# Reshaping a nanobody against a Bacteroidota monooxygenase

A lone phenylalanine sits on a helix at this binding site, among tyrosines and lysines, next to strands that mix leucines with glutamates. The surface belongs to an antibiotic biosynthesis monooxygenase from Bacteroidota, and the binder is a nanobody.

Target sequence: MMRKIKIAKTGLAFPILILTVQTLVSCTKPAVQMESHQKVRLAKLIIDSTQLETYQAMLKEEIEASMRLEPGVMTLYAVAEKDNPAHITILEIYASEDAYKIHLQTPHFIKYKTGTKDMVKSLELVETIPLIPDMKIK

Starting nanobody: DVQLQASGGGSVQAGGSLRLSCVASQNLSDFYGLGWYRQVPGSQRERVALISRVGTFYAGSVEGRFTISRDNAKNSIYLQMNNLKPEDSAVYYCRAADYRDYWGQGTQVTVSS

A model of the two together, with the target as the first chain:
């Protein structure tokens, strides 16, 4: 029994590139206006170590939903310190202050915030200035 | 929205004491970080004292002289400032964070020698 996955991959040959061409044209250039209004910050968290696995699962769900559903969320890149994994830093990049405000009202963010309320022992929010504004995270 | 009302600033001579207060419009348990910052004209705001569920943190220049505390029943945080020095003169701001930053309007502290 088996089988079967053959169907999906063949369809991609059709460069649905009509859409990608349309989206590529719309995705191309920021050359016209740099991201002078981007909001860039670090969120530095200390998590209850007894709840760390659960927290990480909830964070993963929130970040994946944010990156999939919100065009205004450019990056939510989370790391834990290798020798102290309850200490987590998230690099956050939003297309604008408005995009950030929208993010805070989404169901997936609210689910994360309310569900992890008792797991977060400390949160420090650090506003930052990009040193290389045109650099993208691949 | 969240309002933070700071008070308690004023003028004192070096060696004196002041107590700053900041009243939040909602329960302090809604925030993960609470603190005091200060700013001298022409400089960036600097962190003075923080309080969270992991404890307290102080800038080195104020450690041993300043004490941050909280009163959950009054939705208030405080900064007790003892042995004040002229370099402590600044506008002091309280801050609260719950993935948003909220700032009080600031209260002036002036320490004369």
């Amino acid at each position: 029994m088996m089988r079967k996955i053959k169907i999906a991959k063949t369809g991609l040959a059709f460069p649905i590139l009509i859409l990608t061409v349309q989206t590529l044209v719309s995705c191309t250039k920021p050359a016209v206006q740099m991201e002078s209004h981007q909001k860039v910050r670090l969120a530095k968290l200390i998590i209850d170590s007894t709840q760390l696995e659960t927290y990480q699962a909830m964070l993963k769900e929130e970040i994946e939903a944010s990156m999939r559903l919100e065009p205004g969320v450019m990056t939510l890149y989370a790391v834990a310190e290798k020798d102290n994994p309850a200490h987590i830093t998230i690099l956050e990049i939003y297309a604008s202050e408005d995009a950030y405000k929208i993010h805070l009202q989404t169901p997936h963010f609210i689910k994360y915030k309310t569900g992890t309320k008792d797991m977060v022992k400390s949160l420090e929010l650090v506003e930052t200035i990009p040193l290389i504004p045109d650099m993208k995270i691949k | 929205d969240v309002q933070l009302q700071a008070s308690g600033g004023g003028s004192v001579q070096a060696g004196g004491s002041l107590r700053l207060s900041c009243v939040a419009s909602q329960n302090l348990s809604d925030f993960y970080g609470l603190g005091w910052y200060r700013q001298v004209p022409g400089s960036q705001r600097e962190r003075v004292a923080l309080i969270s569920r992991v404890g307290t943190f102080y800038a080195g220049s104020v450690e041993g002289r300043f004490t941050i505390s909280r009163d959950n029943a009054k939705n208030s945080i405080y900064l007790q400032m003892n042995n004040l020095k002229p370099e402590d003169s600044a506008v002091y701001y309280c801050r609260a964070a719950d993935y948003r930053d909220y700032w009080g309007q600031g209260t002036q502290v002036t320490v004369s020698s």

All structures and outcomes here are computed predictions, untested by experiment. Each mutant is compared with the baseline, the best design up to that point. Residues are numbered sequentially along each chain, without an antibody scheme.

## Y99V

Once Y99V is introduced, the nanobody becomes a much weaker predicted binder. Its Y99, in CDR3, nestles among target L45, F109, Y112, K113 and L123 and hydrogen-bonds to Y112, while its backbone bonds to target R41 and Y100. Valine is probably too small for that space, and the mutant has no reliable pose. Tyrosine stays.

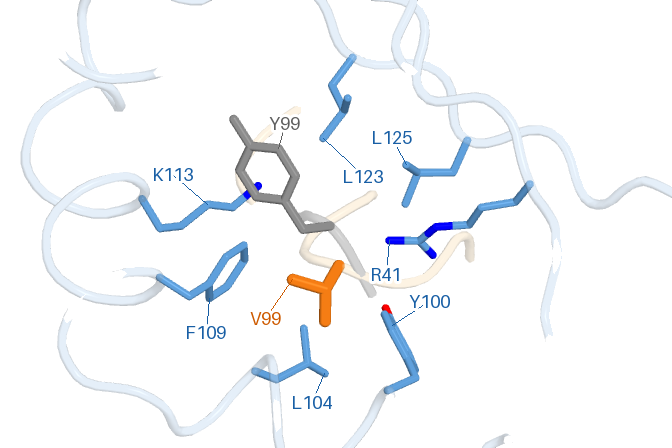
Y99V, with the old side chain gray, the new one orange, and target residues including F109, K113 and L123 blue. Only one of the repeated predictions is pictured each time, with dashes for its possible hydrogen bonds; a bond that most other predictions lack is treated as absent in the text.

## R95G

Built from the baseline, the R95G mutant is predicted to bind far more weakly. R95 in CDR3 hydrogen-bonds to the backbone of target L125, on a strand. Glycine has no side chain to offer that bond, and the nanobody's placement becomes uncertain. The change is dropped.

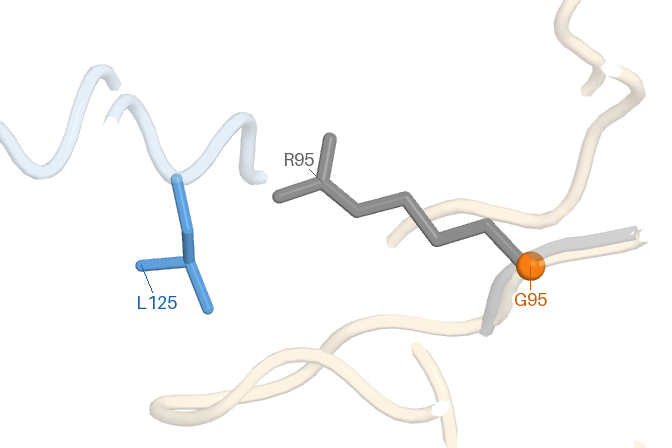
R95G overlaid on the baseline pose, beside target L125.

## G33F

For predicted binding, G33F is very harmful. G33 in CDR1 only grazes target L123, but little contact need not mean spare room. A phenyl ring may crowd the interface or distort the loop, though without a trustworthy pose that remains a guess. Glycine is kept.

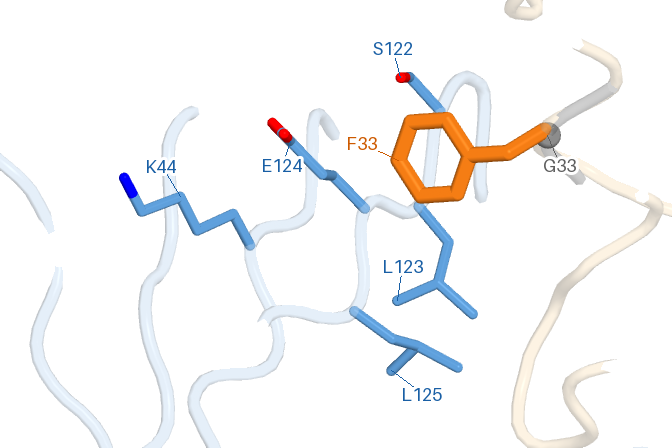
G33F overlaid on the baseline pose, near target K44 and S122 through L125.

## D101L

With D101L in place, the modelled binder is neither tighter nor weaker. D101 in CDR3 rests on target L125, close to the like charge of target E127. Leucine removes that charge and touches both residues, which looks helpful, so the contacts do not explain the tie. The baseline keeps D101.

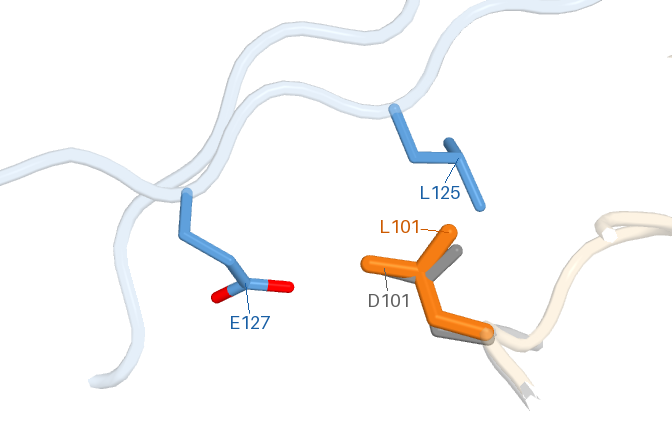
D101L beside target L125 and E127.

## R95M

The R95M mutant is a weaker predicted binder than the baseline. Methionine is long and flexible like arginine, but its side chain cannot donate a hydrogen bond to the backbone of target L125. No dependable pose emerges, suggesting that length alone is not enough. Arginine stays.

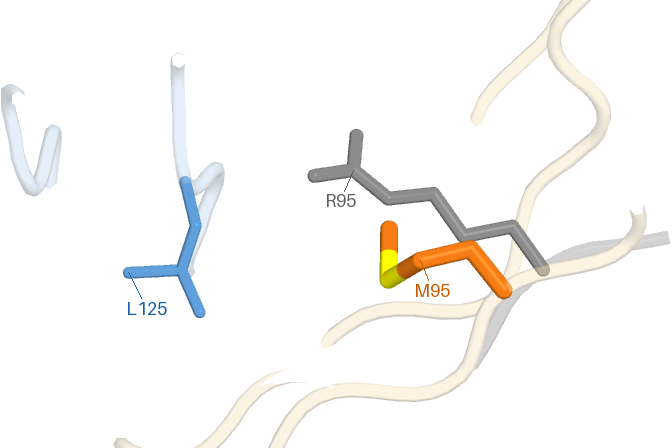
R95M beside target L125.

## Y99D

Y99D does severe damage to predicted binding. It replaces the ring lying against target L45, F109 and L123 with a short, charged group that is costly to bury. The nearby target K113 apparently cannot compensate, and the mutant, lacking a clear pose, is discarded.

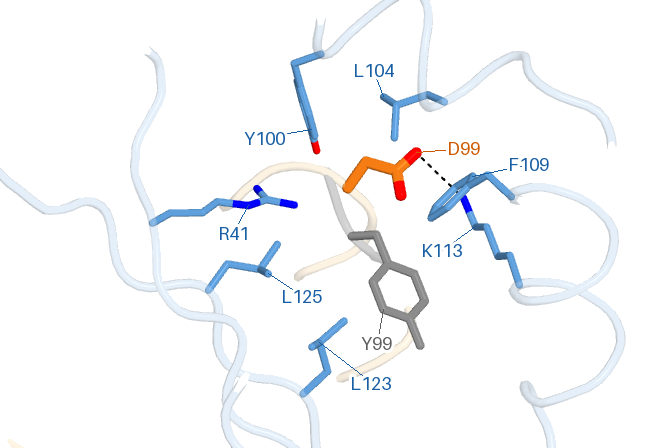
Y99D among target residues including R41, F109, K113 and L123.

## S52K

Once S52K is made, predicted affinity stays about the same. S52 in CDR2 lies against target S122, whereas lysine finds no lasting partner. Also lost are binder Y32's contact with target K117, binder R47's salt bridge to target E124, and binder R53's backbone bond to target K121. Why these losses cost so little is unclear. Serine is retained.

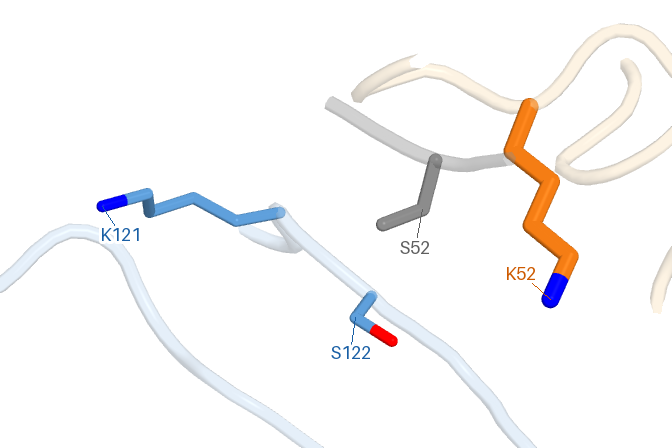
S52K beside target K121 and S122.

## R95N

Made from the same baseline, the R95N mutant is expected to bind much more weakly. Asparagine can donate hydrogen bonds, but it probably falls short of the target L125 backbone that arginine reaches. The complex has no well-defined arrangement, and the change is set aside.

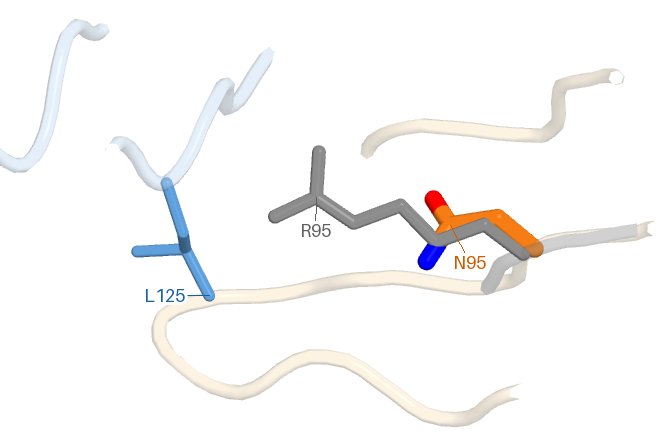
R95N overlaid on the baseline pose, beside target L125.

## R95I

For computed binding, R95I is harmful. Isoleucine might seem a natural neighbor for target L125, yet it gives up the hydrogen bond to that residue's backbone, and the pose becomes unreliable. Hydrophobic bulk seems a poor substitute, so the baseline stands.

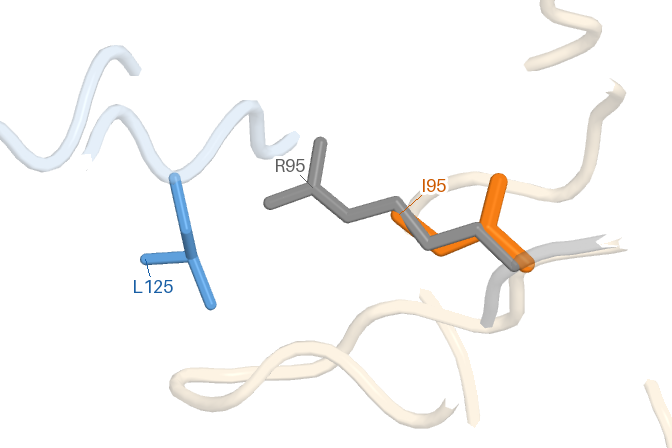
R95I overlaid on the baseline pose, beside target L125.

## Y32L and Y99W

Once Y32L and Y99W are introduced together, the nanobody becomes a tighter predicted binder. In CDR1, L32 keeps tyrosine's contacts with target V120 and L123, lets go of target K117, and gains a backbone-to-backbone hydrogen bond with L123.

In CDR3, W99 loses the hydrogen bond to target Y112 but keeps the other contacts and reaches target A43. The backbone of binder D98 also gains a bond to target K113. The larger ring may fill the pocket better, and leucine may let CDR1 settle against the strand, but neither change can be credited alone. Both enter the baseline.

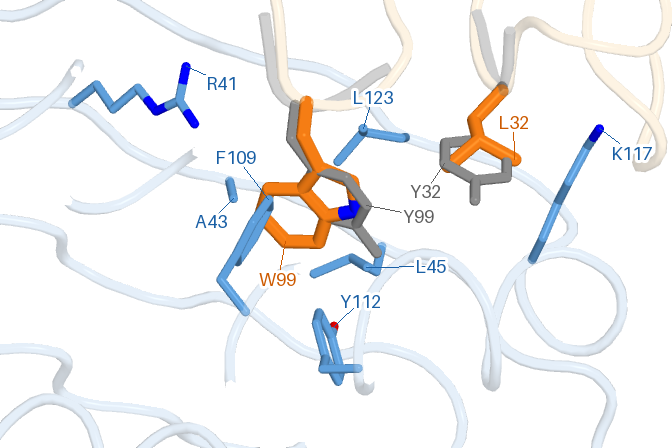
Y32L and Y99W with target residues including A43, L45, F109, Y112 and L123.

## S52T

Built from the new baseline, the S52T mutant is the weaker predicted binder. Threonine still touches target S122, but binder W99 loses contact with target K113. The added methyl might nudge the nanobody, although the tolerance for lysine argues against a simple size limit. Serine stays.

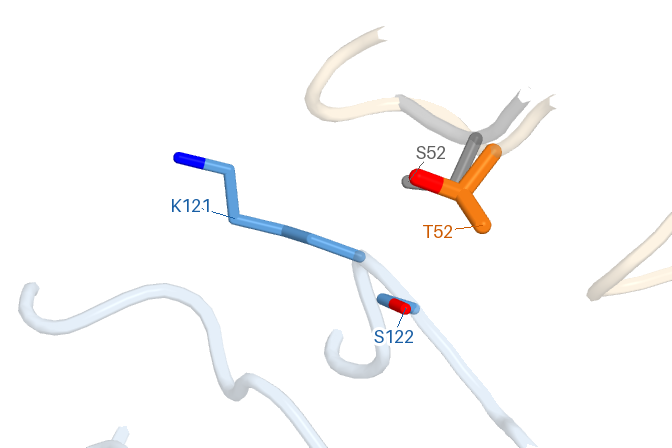
S52T beside target K121 and S122.

## R95P

R95P is highly detrimental to predicted binding. Proline cannot supply the hydrogen bond to the target L125 backbone, and its ring may also distort the base of CDR3. The mutant has no convincing pose and is dropped.

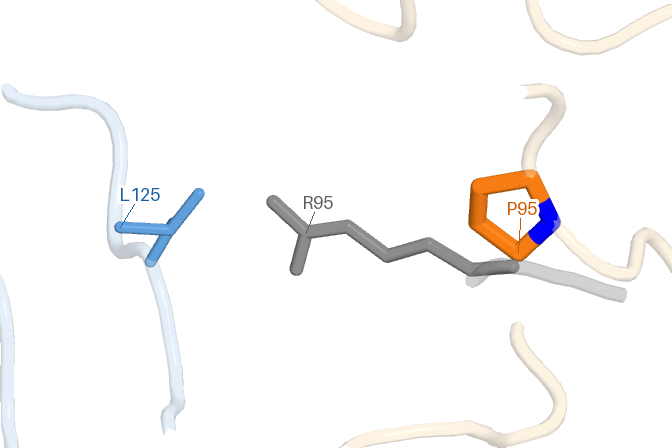
R95P overlaid on the baseline pose, beside target L125.

## L32I

With L32I in place, the modelled binder becomes much weaker. Isoleucine still touches target V120 and L123 and adds S122, but the backbone bond to L123 disappears, as does binder W99's contact with target K113. Branching next to the backbone may hold the loop out of alignment with the strand. Leucine is kept.

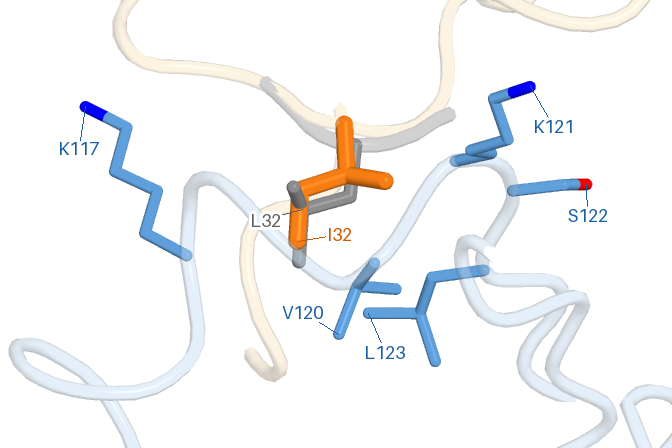
L32I beside target K117 and V120 through L123.

## G33Y

The G33Y mutant is expected to bind far more weakly than the baseline. Where glycine just brushes target L123, tyrosine leaves the pose unresolved. As with phenylalanine, the likely problem is a lack of room for a ring, or a loop that needs glycine's flexibility. Glycine remains.

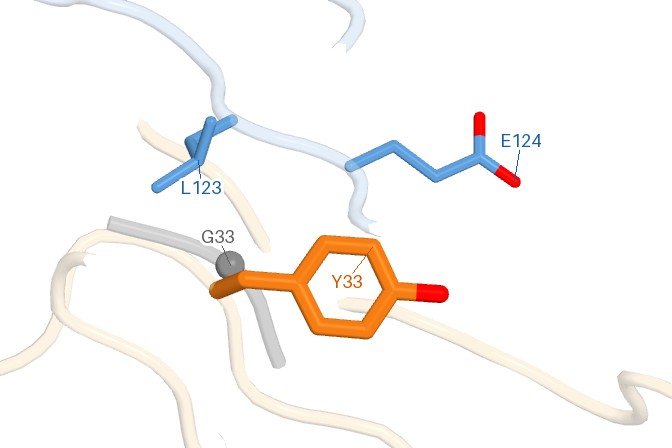
G33Y beside target L123 and E124.

## R100Y

For predicted binding, R100Y is beneficial. Both side chains at this CDR3 position lean on target L104, in a helix, and binder L50 now also meets target E124. An uncharged ring plausibly suits leucine better than arginine does, especially near the positive target K113. The change joins the baseline.

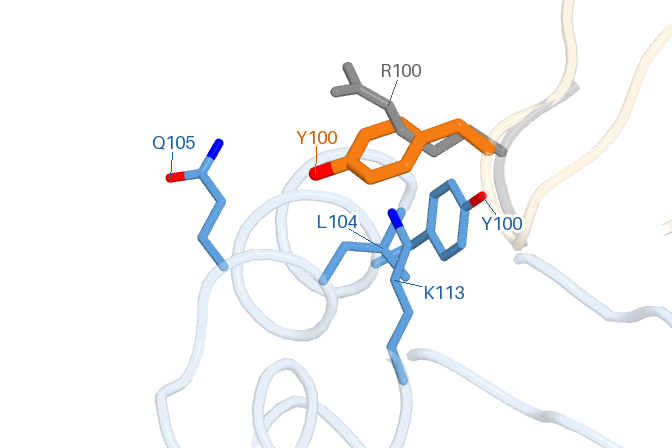
Binder change R100Y with the target's own Y100, L104, Q105 and K113.

## A97M

Once A97M is added, the nanobody is predicted to bind more tightly. Alanine in CDR3 hardly reaches target L125, while methionine lies against both E124 and L125, probably filling unused space along the strand. Binder V54 gains contact with target S122, and binder Y100 now hydrogen-bonds to the backbone of target L104. M97 is carried forward.

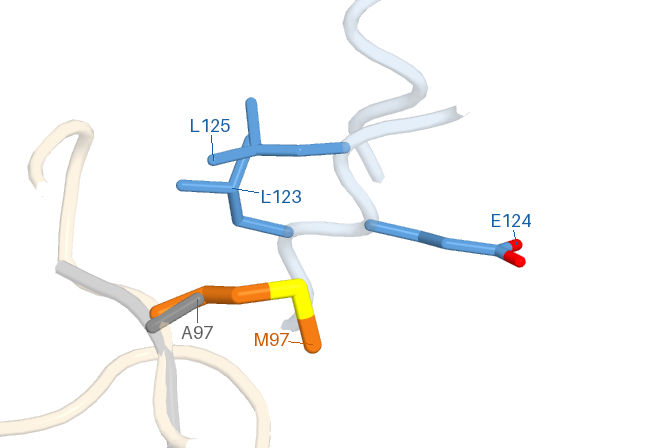
A97M beside target L123, E124 and L125.

## D30S and D98E

Built from that baseline, the mutant with D30S and D98E is the weaker predicted binder. In CDR1, S30 gives up the salt bridge to target K117. In CDR3, E98 keeps the salt bridge to target K113 but no longer fits closely against it. Binder Y100 also loses its bond to the target L104 backbone. Either change could be responsible, and neither is kept.

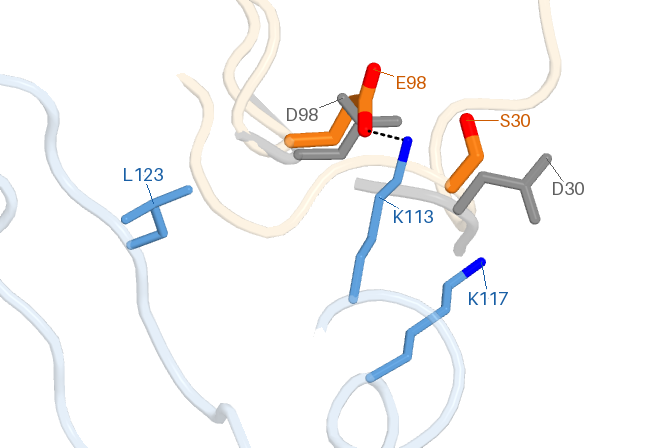
D30S and D98E with target K113, K117 and L123.

## R95V

R95V is very damaging to predicted binding. In this baseline, R95 bonds to the backbone of target L125, lies against that residue, and forms a salt bridge with target E127. Short, nonpolar valine can make neither polar interaction, and no reliable pose results. Arginine stays.

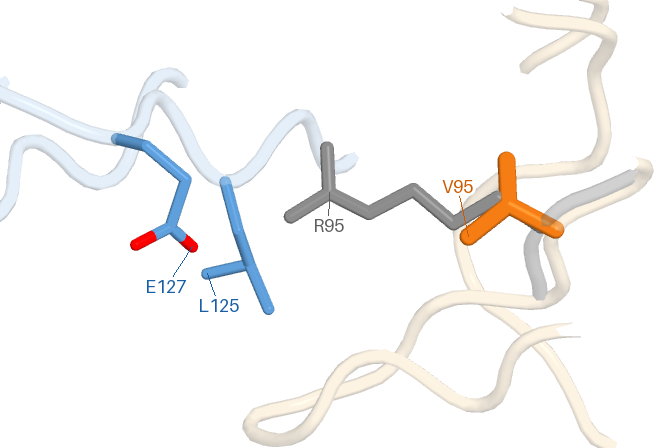
R95V overlaid on the baseline pose, beside target L125 and E127.

## The resulting design

The best design carries Y32L, A97M, Y99W and R100Y. It is predicted to bind far better than the starting nanobody, with a confidently modelled interface.

Final sequence: DVQLQASGGGSVQAGGSLRLSCVASQNLSDFLGLGWYRQVPGSQRERVALISRVGTFYAGSVEGRFTISRDNAKNSIYLQMNNLKPEDSAVYYCRAMDWYDYWGQGTQVTVSS

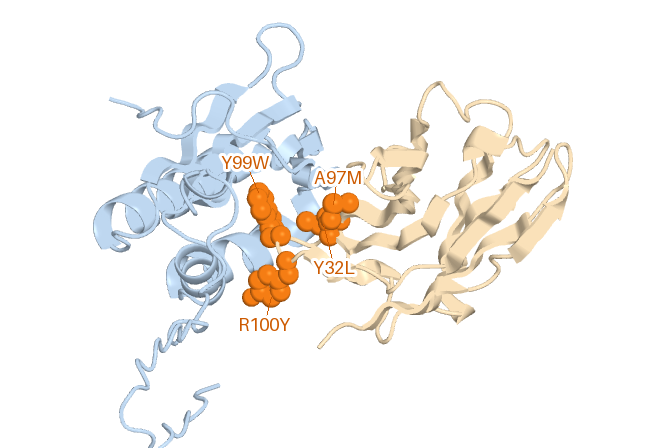
The final complex, with the target pale blue, the nanobody pale orange, and side chains that differ from the start as orange spheres.

## What this target wants

The predictions favor a large aromatic at binder position 99, facing target F109 and its hydrophobic neighbors, and arginine at 95, reaching the target L125 backbone and E127. Around these anchors, they favor methionine at 97 along the strand and tyrosine at 100 against target L104. Leucine at 32, which arrived together with W99, allows a backbone bond to target L123.

Polar contacts complete the modelled interface: binder D30 and D98 pair with target K117 and K113, binder R47 pairs with target E124, and binder S52 and R53 supply hydrogen bonds from CDR2.

The predictions argue against small side chains at 99, every tested replacement for R95, and aromatic rings at 33. They also disfavor isoleucine at 32, threonine at 52, and D30S combined with D98E. On this surface, even a swap that looks conservative can disturb contacts in another loop.